Changing an antibody Fv against ferredoxin:thioredoxin reductase

The target is a bacterial ferredoxin:thioredoxin reductase: MAASDNPGLRRRPREQALAQVTRMAEAYVARGPYVFYPDEVRVRNILKGLAKNKEKHGLAYCPCQSEEEVLACGRRWVCPCTPHGEDIARQGYCDCALFASEEFVREYREKKR

The starting design is an antibody Fv: VH: QVQLVQSGAEVKKPGSSVKVSCKASGGTYDNFSASWVRQAPGQGLEWMGWIVPKYRKTNYAQKFQGRVIITADESSNTAYMELNSLKSEDTAVYYCAKIVVVPIGPGGYSYGFSNGIWGQGTMVTVSS VL: DIVLTQTPLSLPVSLGDQASISCRSSQSLLNNYGNNMVHWYLQKPGQSPKLLIYKVSRRASGVPDRFSGSGSGTDFTLKISRVEAEDLGVYFCSQDLDGSPKTFGAGTKLELK

Modelled complex:
Amino acid sequence: MAASDNPGLRRRPREQALAQVTRMAEAYVARGPYVFYPDEVRVRNILKGLAKNKEKHGLAYCPCQSEEEVLACGRRWVCPCTPHGEDIARQGYCDCALFASEEFVREYREKKR
Amino acid sequence: QVQLVQSGAEVKKPGSSVKVSCKASGGTYDNFSASWVRQAPGQGLEWMGWIVPKYRKTNYAQKFQGRVIITADESSNTAYMELNSLKSEDTAVYYCAKIVVVPIGPGGYSYGFSNGIWGQGTMVTVSS
Amino acid sequence: DIVLTQTPLSLPVSLGDQASISCRSSQSLLNNYGNNMVHWYLQKPGQSPKLLIYKVSRRASGVPDRFSGSGSGTDFTLKISRVEAEDLGVYFCSQDLDGSPKTFGAGTKLELK
Repeated sequence: MAASDNPGLRRRPREQALAQVTRMAEAYVARGPYVFYPDEVRVRNILKGLAKNKEKHGLAYCPCQSEEEVLACGRRWVCPCTPHGEDIARQGYCDCALFASEEFVREYREKKR
Repeated sequence: QVQLVQSGAEVKKPGSSVKVSCKASGGTYDNFSASWVRQAPGQGLEWMGWIVPKYRKTNYAQKFQGRVIITADESSNTAYMELNSLKSEDTAVYYCAKIVVVPIGPGGYSYGFSNGIWGQGTMVTVSS
Repeated sequence: DIVLTQTPLSLPVSLGDQASISCRSSQSLLNNYGNNMVHWYLQKPGQSPKLLIYKVSRRASGVPDRFSGSGSGTDFTLKISRVEAEDLGVYFCSQDLDGSPKTFGAGTKLELK
């Protein structure tokens, strides 16, 4: 039986990790001041990468870094990663393109029109 | 400033083993890690493996699987690379390299990246 | 294993010249998260390698801005805008794409004419 409403069944570990990292990211956006990067496909892929790393290593490490680097650098690369605030201030979005400023998203959407 | 200091040059006979040490000093707060790369005379660079001892995680290049053992002593910030069943083809300079996390100031941006700081190298010569 | 082919293998220059070094990969180095996992090292005579550029275009700490990197997918380039004597040595590209062993290019020797 696949993961469902049925009490006592557990989601597959990857699906559980994906739900956890998605809730974390949504809560982070809800607190402000950042929003999701405006390309939904990119965001979905990053959330899947975070879930993979959470399942494999126990923490939601940034998927944009090598395994050696995320394990070696303490909590630096645990999402939201240490550099994301400076990256967003500099370019409007964090390096892995999960979070962005509201200004960046408005400009992005205006250009797509 | 992080520095990596390796043990001295060694001359070994075929069939023997060598254990090279790599001591890190001057480091910032982070998990200890080490990578090992070798360079035969006149040749390019060849990755051997890495370790992050906090998680007891190692990764070895397939070519060296079964012959290389990479270990670390976190209390002394020292990594070791042991290569067994030495052949003349194993004559090379052996380097350790470390990911370096460098504080840039309060809330500042530091970049450690894979193989960012390298030790001075250890020449291992395998001859009869 | 992923093969990195560097060209040229030897690059004679005069001081002040622009230099350009190519690294071509046997497969795409673009991961699922939008990062090309390509890095550049300089090995000066009698010294160990030093990291110059990581993830295609990012300068390591202390690397002057005359060094720049570019490329995507399978084709990557390191440029030096004005060669100085301290830039002489062998340049290696490398990759650490997850799921493959780390590999290096054969090197490009930057030397005076």

Numbering is sequential along each chain; VH and VL mark antibody residues. All structures and binding effects here are computed, and none has been measured.

VH initially sits over the target helix spanning Glu67 to Ala72. VH Trp50, Val52 and Ile99 pack against it, while VH Lys57 and VL Lys102 pair with target Glu67 and Glu68. VL Tyr33 rests on target Asn45, Ile46 and Pro63, and VL Lys55 and Arg58 form salt bridges with target Asp95. Each candidate is compared with the parent sequence, the best design so far.

The first candidate combines VH p.Tyr55Lys, p.Val101Tyr and p.Ser110Pro, and is predicted to be beneficial. VH Lys55 keeps the packing on target Leu71 but gives up a hydrogen bond to target Tyr61. VH Tyr101 shifts from target Cys73 to Arg76, packing and hydrogen bonding there, while VH Pro110 replaces a backbone hydrogen bond to that arginine with packing. Their contributions cannot be separated, and all three enter the parent sequence.

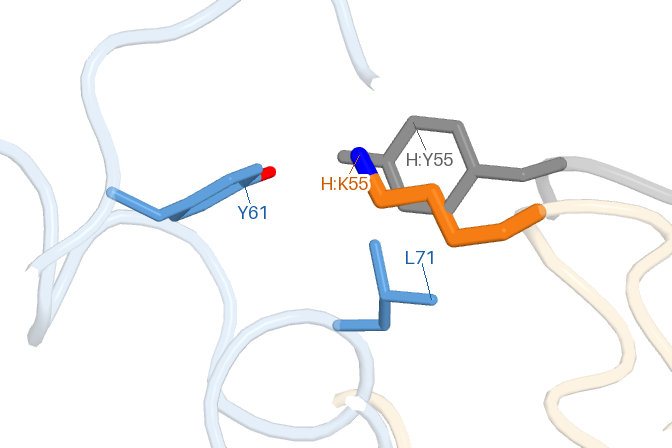
VH p.Tyr55Lys beside target Tyr61 and Leu71, with the old side chain gray, the new one orange and target residues blue. Dashes in these pictures mark polar contacts in a single prediction; only those that persist from model to model count as bonds in the text.

VH p.Asn31Asp with p.Phe113Pro is also predicted to be beneficial. VH residue 31 leaves target Ala72 and only grazes Gly74, and residue 113 remains marginal to target Glu69. Elsewhere, VH Lys55 gains a hydrogen bond to the target Leu71 backbone and VH Tyr101 packs on target Cys73, so the benefit may be indirect. Both changes are carried forward.

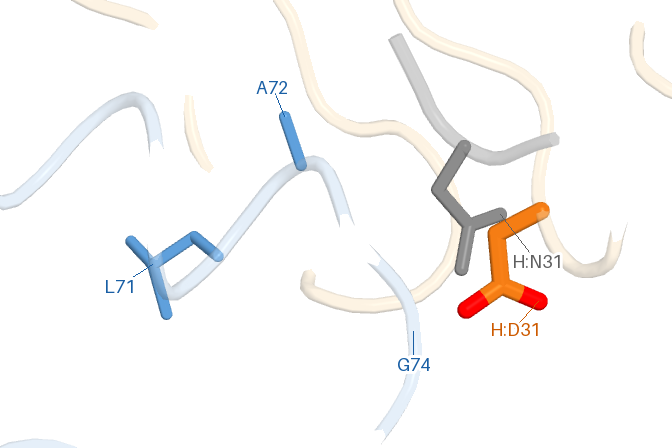
VH p.Asn31Asp near target Leu71, Ala72 and Gly74.

Pairing VH p.Ile104Glu with VL p.Tyr33Phe is predicted to be deleterious. VL Phe33 keeps the tyrosine's packing and adds target Cys64. VH residue 104, which packed on target Glu86, now puts a negative charge beside it, making repulsion a plausible cause. The parent sequence stands.

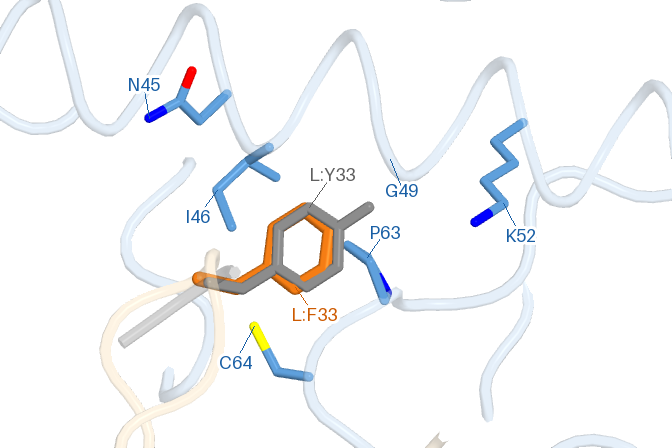
VL p.Tyr33Phe among target Asn45, Ile46, Pro63 and Cys64.

For VH p.Lys55Tyr with p.Ile104Leu, the predicted effect is deleterious. The tyrosine packs on target Leu71 without the lysine's backbone hydrogen bond, and the leucine loses hold of target Glu86. A new salt bridge from VH Lys57 to target Glu67 apparently does not compensate, and neither change is kept.

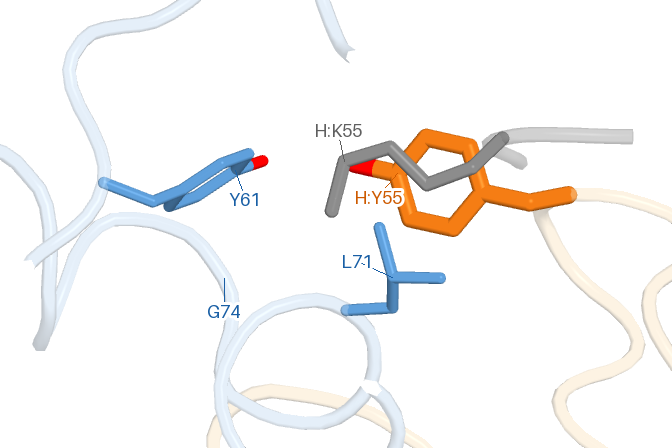
VH p.Lys55Tyr near target Tyr61, Leu71 and Gly74.

A candidate carrying VH p.Tyr101Gln and p.Pro110His is predicted to be deleterious. The glutamine still packs on target Arg76, but lacks the tyrosine's contact with target Cys73 and its hydrogen bond, in this parent, to Glu69. The histidine loses the proline's packing on target Pro83. Either loss could matter, and both changes are dropped.

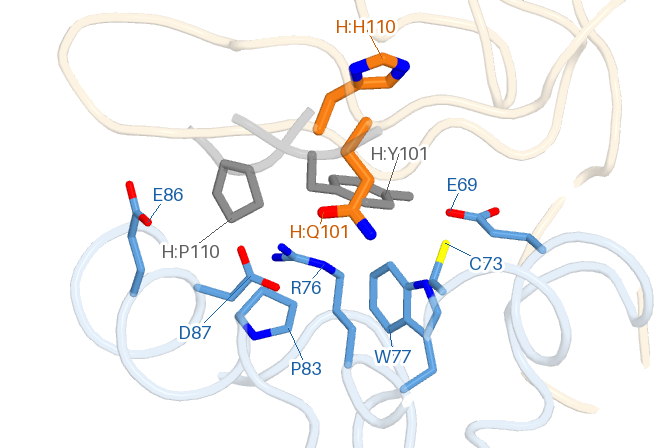
VH p.Tyr101Gln and p.Pro110His with target Glu69, Cys73, Arg76 and Pro83.

Together, VH p.Asn59Arg and p.Tyr101Ser are predicted to be deleterious. The arginine turns a glancing contact with target Glu67 into a salt bridge, but also approaches the positive target Lys56. The small serine keeps none of the tyrosine's contacts, and VH Ile104 leaves target Glu86. The pair is discarded.

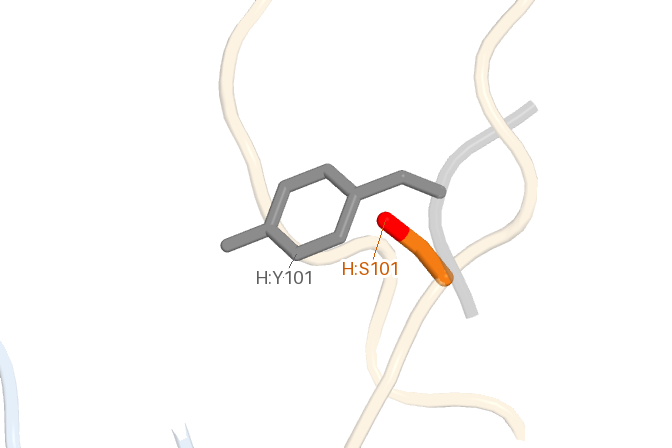
VH p.Tyr101Ser, with the old binder laid onto the new pose and no target residue close enough to draw.

VH p.Pro113Ile plus VL p.Tyr33Leu is predicted to be strongly deleterious. VH residue 113 loses its faint contact with target Glu69. VL Leu33 retains most of the packing and adds a backbone hydrogen bond to target Arg42, while VL Lys55 loses one to target Cys64. These modest shifts do not explain so large an effect. Neither change is retained.

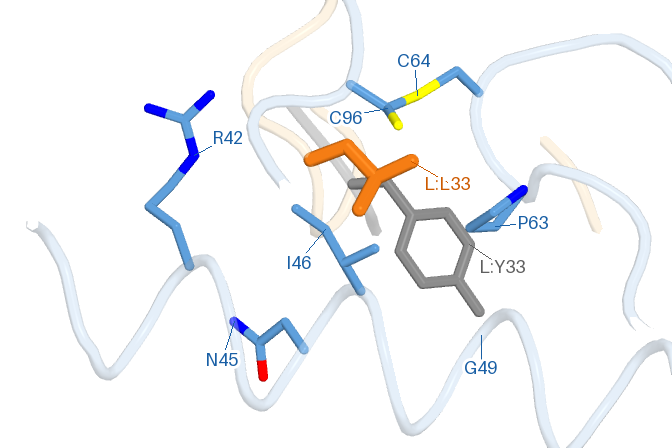
VL p.Tyr33Leu with target Arg42, Asn45, Ile46, Pro63 and Cys64.

The combination of VL p.Met37Thr and p.Asp98Gln is predicted to be beneficial. The threonine packs on target Gln65 and Ser66, where methionine only brushed the loop. The aspartate bonded only to the target Glu67 backbone; glutamine hydrogen bonds to target Asn53 and the Cys62 and Gln65 backbones, and packs on Pro63, Ser66 and Glu67. A longer, neutral amide plausibly suits exposed backbone beside an acidic helix. Both changes join the parent sequence.

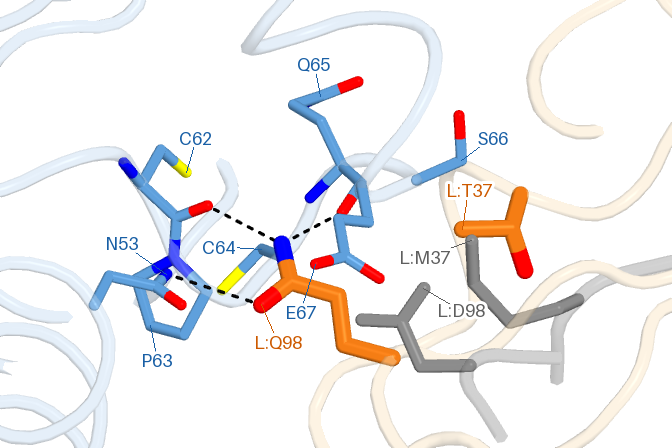
VL p.Asp98Gln and p.Met37Thr with target Asn53 and the stretch from Cys62 to Glu67.

Restoring two starting residues through VH p.Asp31Asn and p.Lys55Tyr is predicted to be deleterious. VH Asn31 adds hydrogen bonds to the target Leu71 and Ala72 backbones, but VH Tyr55 again lacks the lysine's bond to Leu71. Hydrogen bonds from VH Ser33 to target Glu68 and VH Lys57 to target His57 also disappear, perhaps offsetting the gains. The parent sequence is unchanged.

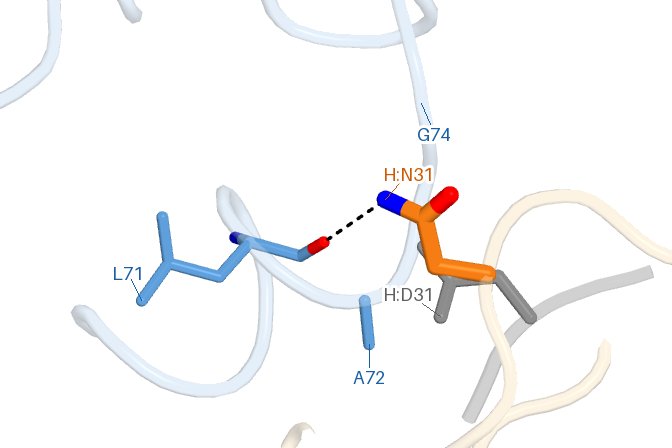
VH p.Asp31Asn near target Leu71, Ala72 and Gly74.

With VH p.Tyr101Trp and p.Tyr111Asp, the prediction is neutral. Tryptophan packs on target Cys73 as tyrosine did, while the aspartate abandons the packing on target Arg76. That contact may be dispensable, although opposing effects could cancel. The changes are not adopted.

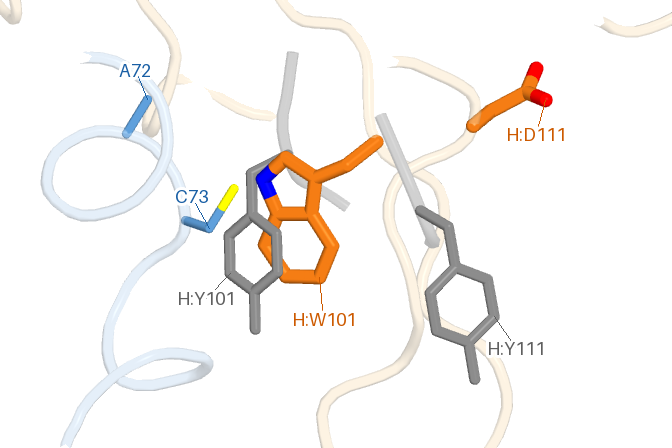
VH p.Tyr101Trp and p.Tyr111Asp near target Ala72 and Cys73, with the old binder laid onto the new pose.

VH p.Tyr101Met alongside VL p.Gln98Asn is predicted to be strongly deleterious. The methionine keeps target Cys73 and adds Arg76. The asparagine, one carbon shorter than glutamine, still bonds to the target backbone but loses target Asn53 and the packing on Pro63, Ser66 and Glu67. Reduced reach is the likelier cause, though it is not tested alone. Both changes are set aside.

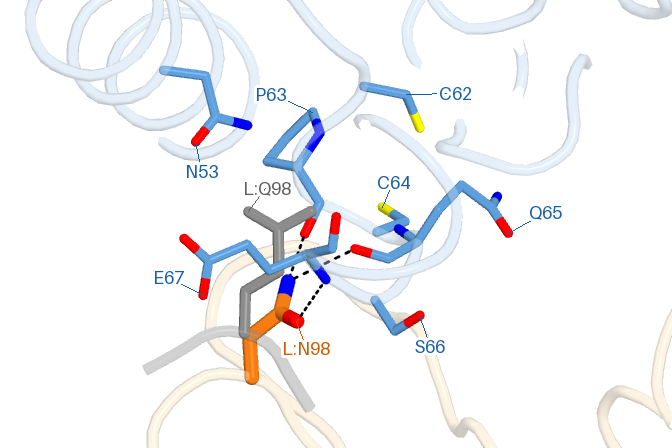
VL p.Gln98Asn with target Asn53 and Cys62 through Glu67.

Reverting three positions with VH p.Asp31Asn, VL p.Thr37Met and VL p.Gln98Asp is predicted to be deleterious. The asparagine moves from target Ala72 to Cys73 and Gly74, the methionine merely skims the loop, and the aspartate holds only the target Glu67 backbone. VH Lys55 also trades its bond to target Leu71 for one to Tyr61. The looser VL fit probably contributes, and the parent sequence stays.

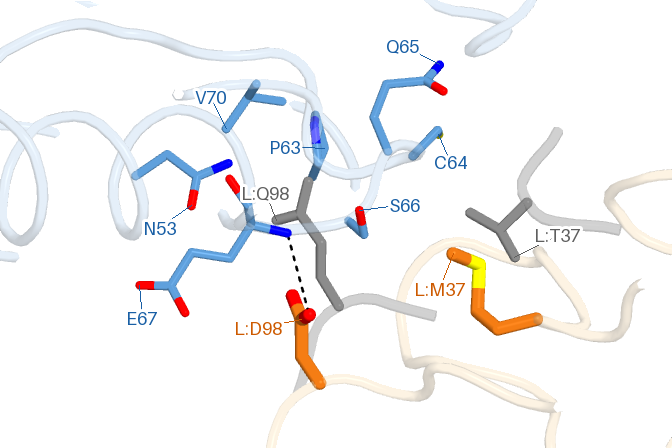
VL p.Gln98Asp and p.Thr37Met with target Asn53, Pro63, Gln65, Ser66 and Glu67.

The candidate with VH p.Lys55Asn and p.Tyr101Phe is predicted to be strongly deleterious. The short asparagine loses the hydrogen bond to target Leu71 and most of the packing, and phenylalanine scarcely reaches target Cys73. This suggests that lysine's long chain and terminal amine both serve at Leu71. Neither change is kept.

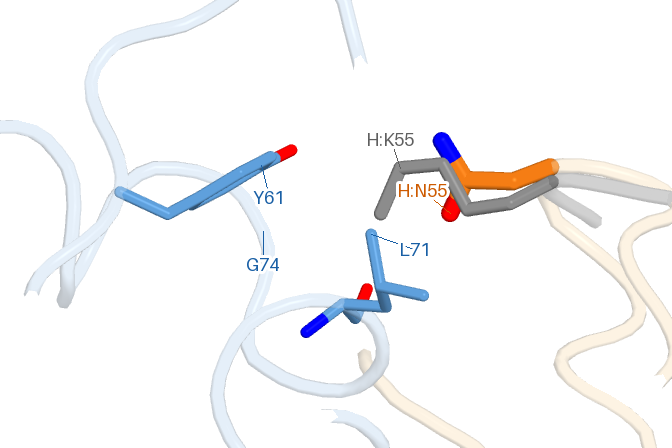
VH p.Lys55Asn near target Tyr61, Leu71 and Gly74.

VH p.Tyr101Asn, VH p.Gly112Asn and VL p.Tyr33Trp are jointly predicted to be neutral. The asparagines lose, respectively, packing on target Cys73 and a slight touch on Glu69. The tryptophan sits only loosely by target Ile46 and Cys64, where tyrosine packed. The contacts do not explain this tolerance, but a ring at VH residue 101 appears not to be essential. The parent sequence remains.

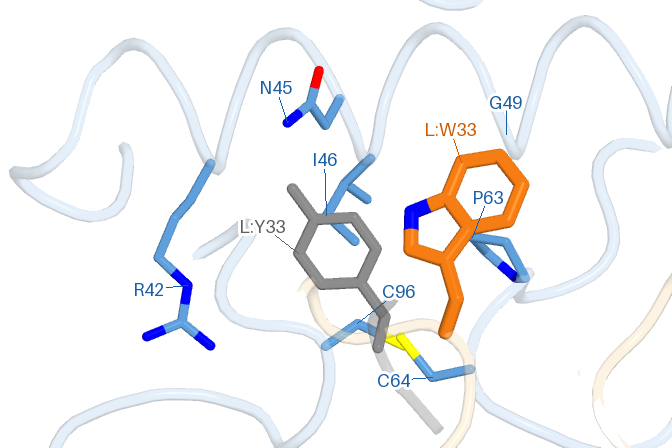
VL p.Tyr33Trp near target Arg42, Ile46, Pro63 and Cys64.

For VH p.Lys55Phe with p.Tyr111Trp, the predicted outcome is strongly deleterious. The tryptophan extends from target Arg76 to Pro83 and Glu86, hydrogen bonding to the latter. Phenylalanine packs on target Leu71 but cannot donate a hydrogen bond, and the bonds from VH Ser33 and Lys57 to target Glu68 and His57 vanish. Losing the lysine is the likelier cause, and the pair is dropped.

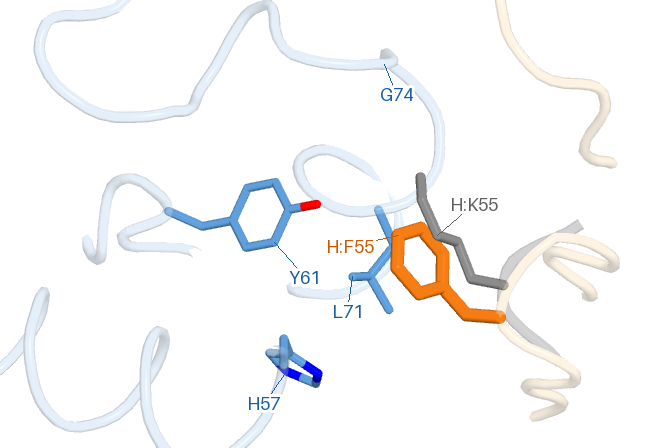
VH p.Lys55Phe with target His57, Tyr61, Leu71 and Gly74.

The best design carries VH p.Asn31Asp, p.Tyr55Lys, p.Val101Tyr, p.Ser110Pro and p.Phe113Pro, with VL p.Met37Thr and p.Asp98Gln. It is predicted to be far better than the start, with moderate confidence in the modelled interface: VH: QVQLVQSGAEVKKPGSSVKVSCKASGGTYDDFSASWVRQAPGQGLEWMGWIVPKKRKTNYAQKFQGRVIITADESSNTAYMELNSLKSEDTAVYYCAKIVYVPIGPGGYPYGPSNGIWGQGTMVTVSS VL: DIVLTQTPLSLPVSLGDQASISCRSSQSLLNNYGNNTVHWYLQKPGQSPKLLIYKVSRRASGVPDRFSGSGSGTDFTLKISRVEAEDLGVYFCSQDLQGSPKTFGAGTKLELK

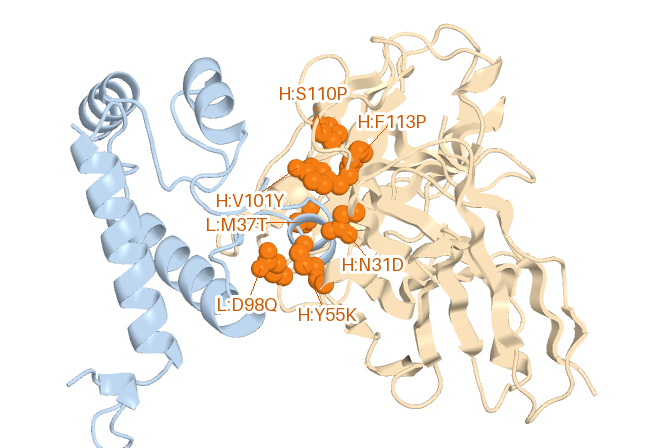
The final complex, with the target pale blue, the binder pale orange and side chains that differ from the start as orange spheres.

The predictions favor a binder that grips the target's Cys62 to Ser66 loop and the helix after it. At the loop, they prefer a long, neutral amide at VL position 98, reaching target Asn53 and the backbone, alongside a compact threonine at VL position 37. At the helix, they prefer lysine at VH position 55 to pack on and hydrogen bond to target Leu71, with VH Trp50, Val52 and Ile99 supplying further packing. VL Lys55, Arg58 and Lys102 complement target Glu69, Asp95 and Glu68, respectively.

VH positions 101 and 111 look more tolerant, and tyrosine at VL position 33 is not bettered. Since changes always come in groups, individual preferences remain inferences. The predictions argue against aromatic or short residues at VH position 55, shorter or acidic ones at VL position 98, a negative charge beside target Glu86, and added peripheral contacts that come at the cost of the central ones.